Interviewer: The target is the hydrogenase maturation factor HypA from an Acidobacteriota bacterium.

Target sequence: MEPWIQEFKLHELSIVSSVLDQLDELKKQHEGAVFSKVGLRVGELAGVDVDCLRFGFEAVVKDTHWERLALEIEQVPRRQRCPACSEEFRAENWATTCPKCGETETVVVAGQELEIAYVEVEE

Starting minibinder: GPRLRFRAELLSSRDVDDRVEVVIRVSRIGTDRYLDFTITFPGELDERLFRILYIAIDRGKERLRQ

Predicted structure:
């Protein structure tokens, strides 16, 4: 087994576990609550493999009280802003230079997200 | 029997002094009806986000049922 594969799986499973632990704690306090879906926002730069995240979620919830809980993932593209001219642009992996003025020191303004975006409940 | 479904979505957050201010949209799934709530609380958002989203649903669901 390659070490990077092992590390990768542990990272995504840790995220899933954290979300479910928070839901478990809230459910203890609100026994009538029926959570049906959780939405995550995952940036291109978050260091998270979305397919691994989906697979890990499905594996962890199977045959548990969370089996019917759905996961939706919104992938957020990397965006930069030029501090010199205020141009915002979609940056691909290595392209961080402002396409308008040529400034090489641009700042990330989107794509680092790793967060709960929403929850859904059934009444 | 059929159940009503609601979504609570974090629209924005910002730090105001030692508090966090969030805007949350609670919507009724299957309709175009929604309510926006502004909620302010002490501390940090990361550990409280899911709880706050649920509080917003609890506050909004009766108004959205009708």

Designer: All structures and binding effects here are computed predictions, with no experimental measurements behind them.

Interviewer: The starting binder is our reference. Its strand residue R5 lies against target E122. What does R5E do?

Designer: The variant is predicted to bind much more weakly. E5 still reaches E122, but puts a negative charge near both that residue and target E120, so repulsion is the likely cause.

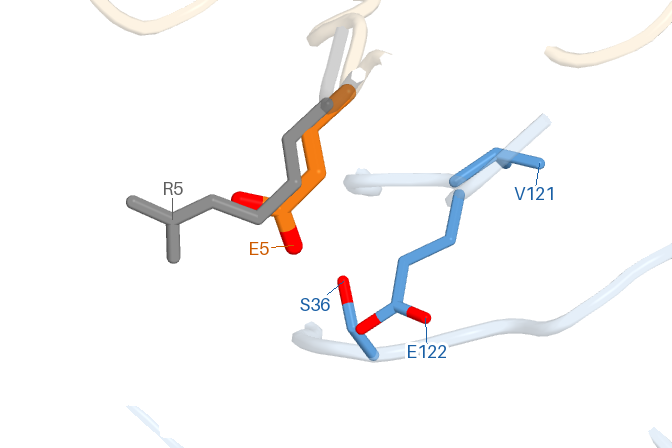
R5E near target S36, V121 and E122, with the old side chain gray, the new one orange and target residues blue. The close-ups each come from a single predicted structure, whose polar contacts are dashed; the text follows the consensus of the predictions, so the two can differ.

Interviewer: On the same strand, A8 makes a backbone hydrogen bond with target V119. What about A8I?

Designer: It is computed to be unfavorable. I8 keeps the bond and adds side-chain contact with V119, but the binder's helix loses touch with target I116, L23 and Y118. The extra bulk may push the helix away.

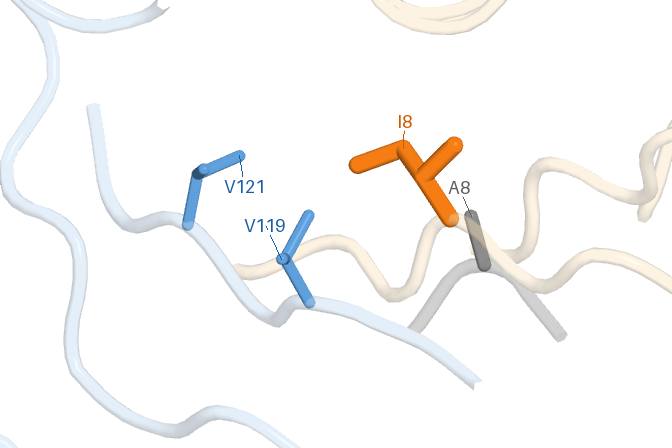
A8I beside target V119 and V121.

Interviewer: In the helix, I57 rests on target V121. How does I57M fare?

Designer: Predicted binding is essentially unchanged. Methionine also reaches target V119 and E120, while binder Y54 loses V121, so gains and losses may cancel.

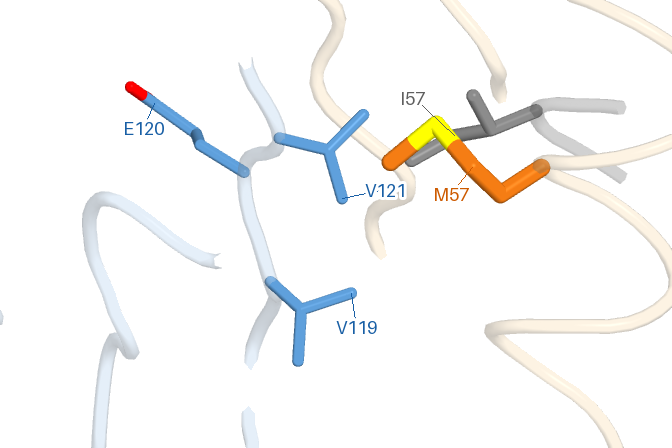
I57M with target V119, E120 and V121.

Interviewer: Helix residue Y54 touches target L26, H30, A33, F35 and V121. And Y54L?

Designer: That variant is predicted to bind more weakly. Leucine retains only L26 and F35, and a new hydrogen bond from binder D58 to target H30 does not compensate. This largely hydrophobic patch probably needs the ring's breadth.

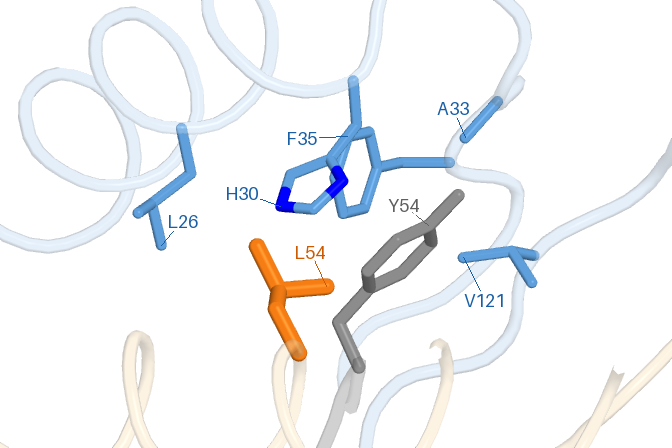
Y54L among target L26, H30, A33, F35 and V121.

Interviewer: Strand residue R7 lies on target Y118 and forms a salt bridge with E120, though the target's positive K37 is close. What happens with R7D?

Designer: The swap is computed to be strongly unfavorable, and the binder cannot be placed reliably, so its contacts are unknown. Presumably aspartate turns attraction to E120 into repulsion.

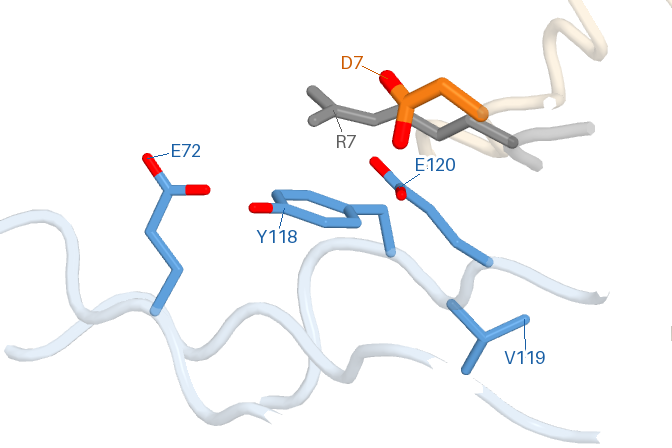
R7D overlaid on the reference pose, with target E72, Y118, V119 and E120.

Interviewer: F50, in the helix, sits against target L23 and V119. What of F50R?

Designer: It is predicted to bind far more weakly. Arginine contacts target Q22 and E25 instead, and binder L53 loses target Y118 and V119. A charged group seems unable to replace the ring on this nonpolar surface.

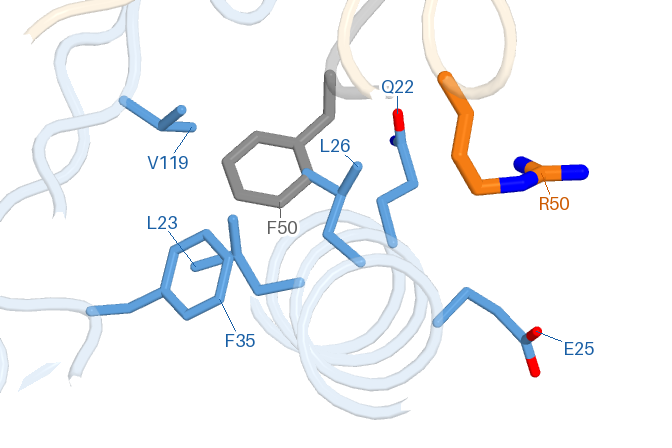
F50R with target Q22, L23, E25, L26, F35 and V119.

Interviewer: Its neighbor L49 touches target I116. How does L49F compare?

Designer: The computed effect is unfavorable. F49 still meets I116, but binder Y54 loses target A33 and V121. The ring may be too bulky to let the helix settle.

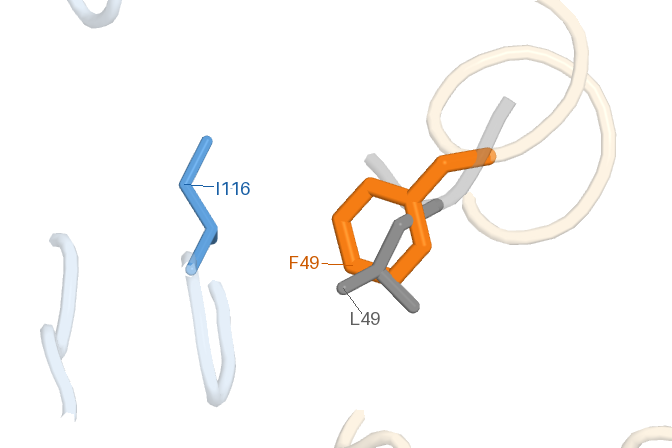
L49F beside target I116.

Interviewer: One helical turn along, L53 contacts target Y118 and V119. What does L53M do?

Designer: This variant is predicted to bind more tightly and becomes the reference. M53 keeps both contacts and adds target I116. Its longer, flexible side chain probably follows the target's strand more closely while staying hydrophobic.

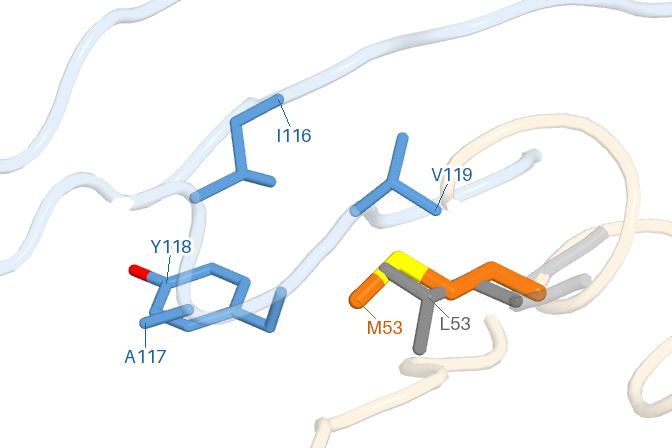
L53M along target I116, A117, Y118 and V119.

Interviewer: Back on the binder's strand, L10 makes a backbone hydrogen bond with target A117. And L10E?

Designer: It is predicted to bind much more weakly than the M53 reference. The bond survives, so the contacts do not explain the loss. A charge may be costly in these nonpolar surroundings.

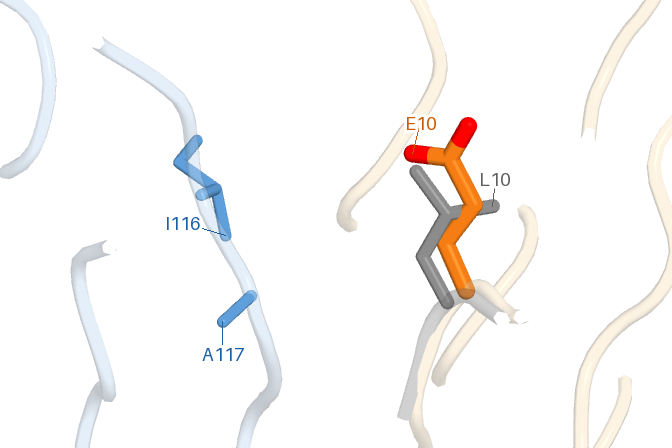
L10E near target I116 and A117.

Interviewer: Returning to L49, against target I116, what about L49I?

Designer: The swap is computed to be favorable, so the reference now carries both I49 and M53. Isoleucine touches the same I116, leaving the gain unexplained by contacts alone. Its compact, branched shape may fit better than leucine or phenylalanine.

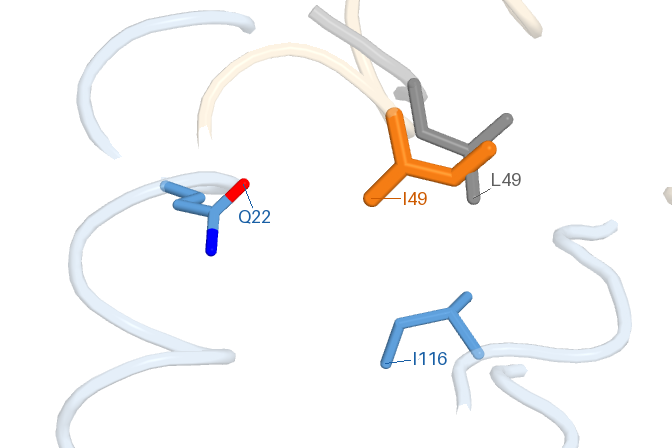
L49I with target Q22 and I116.

Interviewer: R7 still meets target Y118 and E120. What happens with R7Y?

Designer: The variant is predicted to bind far more weakly. Tyrosine keeps Y118 but gives up the E120 salt bridge, which is probably the decisive loss. New contacts from binder E47 to target S18 and Q22 do not offset it.

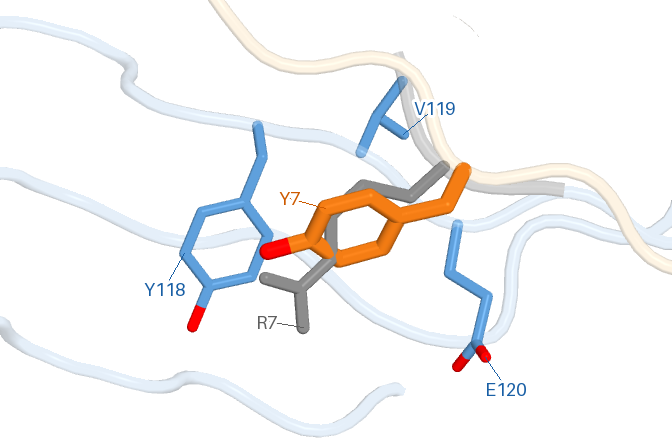
R7Y beside target Y118, V119 and E120.

Interviewer: Helix residue R51 only grazes target L26 in the reference. How does R51P fare?

Designer: It is computed to be about neutral, and we keep arginine. Proline grazes L26 too, suggesting this side chain contributes little, although proline generally risks disrupting a helix.

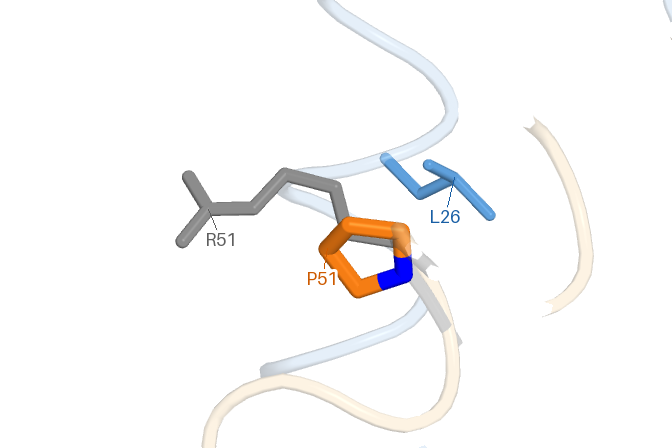
R51P near target L26.

Interviewer: At the helix's far end, R65 now has only marginal contact with target E123. And R65E?

Designer: Predicted binding stays about level. E65 has no lasting contact with the target, so it can probably keep its charge away from E123.

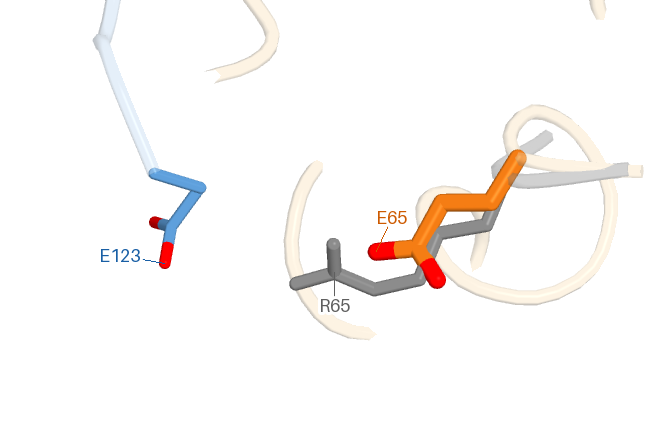
R65E near target E123.

Interviewer: Loop residue R3 touches target E122 and E123, and hydrogen bonds to the backbone of G32 and E122. What about R3N?

Designer: There is no appreciable change in predicted binding. Asparagine loses those hydrogen bonds but still touches both glutamates, so the bonds appear dispensable.

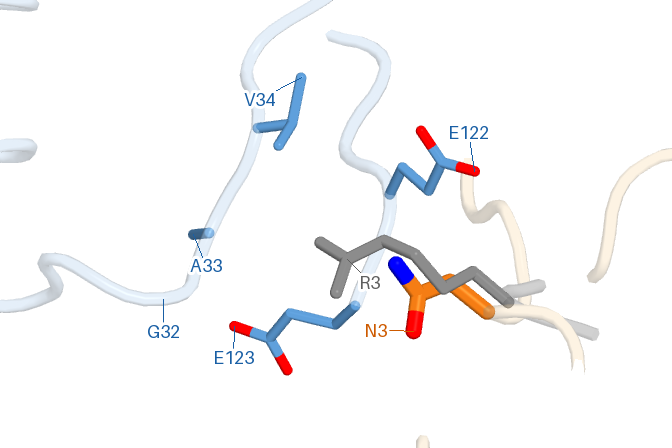
R3N with target G32, A33, V34, E122 and E123.

Interviewer: Early in the helix, E47 brushes target Q22. What does E47D do?

Designer: The swap is computed to be neutral. Aspartate keeps the charge and the faint contact, so length seems unimportant here.

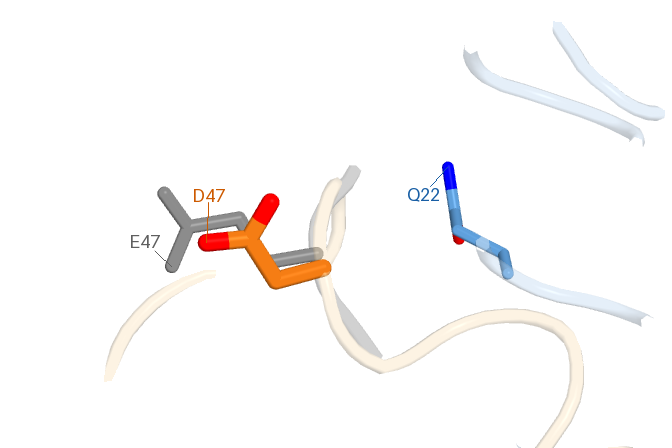
E47D near target Q22.

Interviewer: Next door, D46 has a hydrogen bond to target Q22 involving backbone. And D46G?

Designer: It is predicted to bind about as tightly as the reference. Glycine makes no persistent target contact, but binder E47 settles against Q22, perhaps compensating. None of these neutral swaps is carried forward.

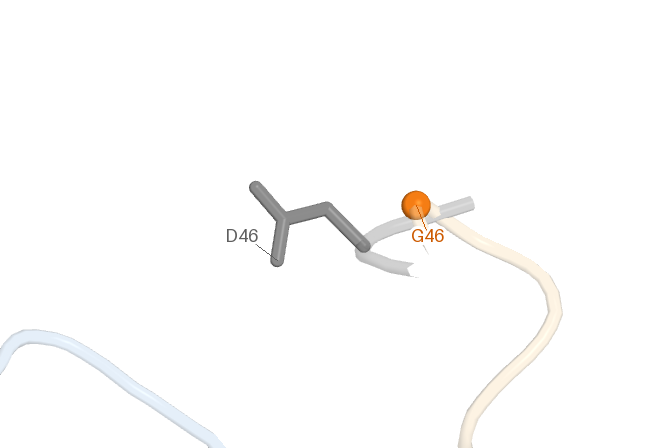
D46G, with no target residue close enough to be drawn.

Interviewer: In this reference, Y54 covers target L26, H30, A33, F35 and V121, and also touches and hydrogen bonds to E123. What of Y54R?

Designer: It is computed to be strongly unfavorable. Arginine keeps L26 and H30 and hydrogen bonds to target Q29, but leaves A33, F35, V121 and E123. Binder I49 also loses target I116. A slender, charged chain probably cannot fill the ring's place.

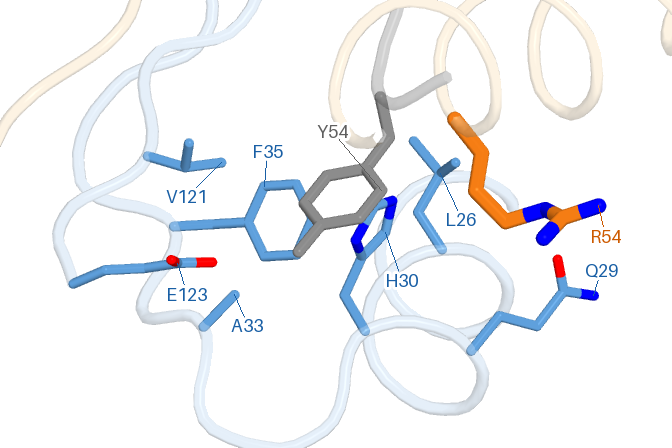
Y54R among target L26, Q29, H30, A33, F35, V121 and E123.

Interviewer: How about R7F, replacing the arginine that lies on target Y118 and pairs with E120?

Designer: It is predicted to bind much more weakly, with no dependable placement of the binder. Aspartate, tyrosine and phenylalanine all lack the positive charge, which points to the E120 salt bridge as the common loss.

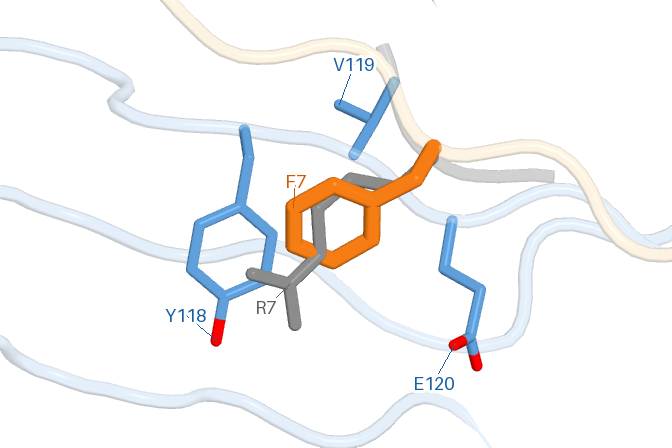
R7F with target Y118, V119 and E120.

Interviewer: And Y54L with I49 and M53 present, where tyrosine spans the patch from target L26 to E123?

Designer: Here the variant is predicted to bind far more weakly. Leucine holds L26, H30 and F35 but loses A33, V121 and E123, and binder F50 loses target V119. The larger penalty may reflect the E123 hydrogen bond that tyrosine makes in this reference.

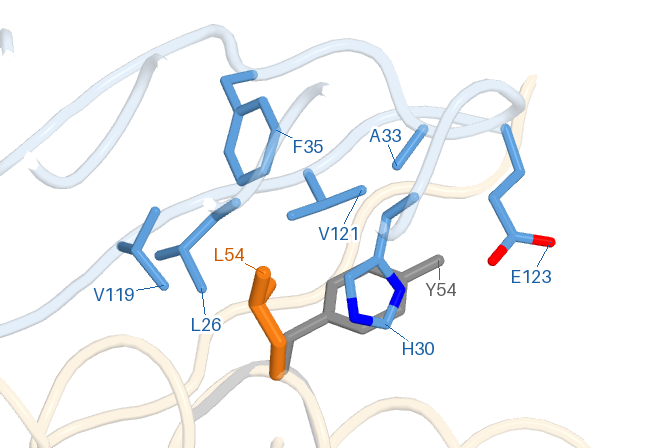
Y54L among target L26, H30, A33, F35, V119, V121 and E123.

Interviewer: Which design comes out best overall?

Designer: The one carrying L53M and L49I. It is predicted to bind much more tightly than the start, and its interface is modelled with confidence.

Final sequence: GPRLRFRAELLSSRDVDDRVEVVIRVSRIGTDRYLDFTITFPGELDERIFRIMYIAIDRGKERLRQ

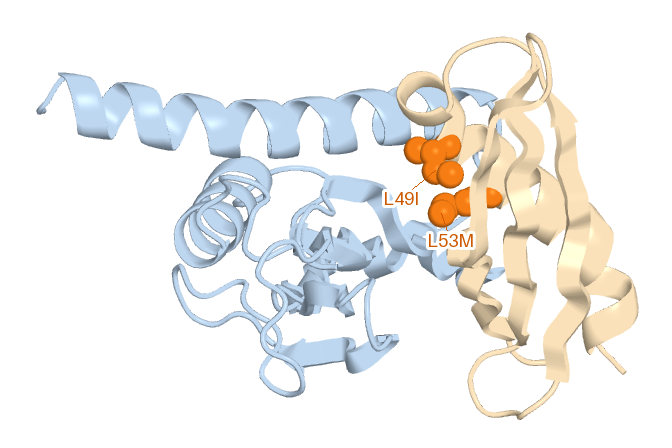
The final complex, with the target pale blue, the binder pale orange and the side chains that differ from the start as orange spheres.

Interviewer: What does this target want from a binder?

Designer: The predictions favor a strand paired with the target's own, with backbone hydrogen bonds from binder L4, F6, A8 and L10 to target E123, V121, V119 and A117. They favor arginine at binder positions 5 and 7, facing the acidic E120 and E122, with small alanine at 8 and nonpolar leucine at 10.

Alongside, they favor a helix with a closely fitted hydrophobic face: isoleucine at 49 against target I116, methionine at 53 across I116, Y118 and V119, and rings at 50 and 54. Binder F50 lies among target V19, L23, V38 and V119, while Y54 covers the patch around L26, F35 and V121. Position 57 accepts isoleucine or methionine, and positions 3, 46, 47, 51 and 65 each tolerate the swap tried.

The changes they disfavor are an acid at 5, 7 or 10, a ring in place of R7, extra bulk at 8 or 49, and giving up the ring at 50 or 54.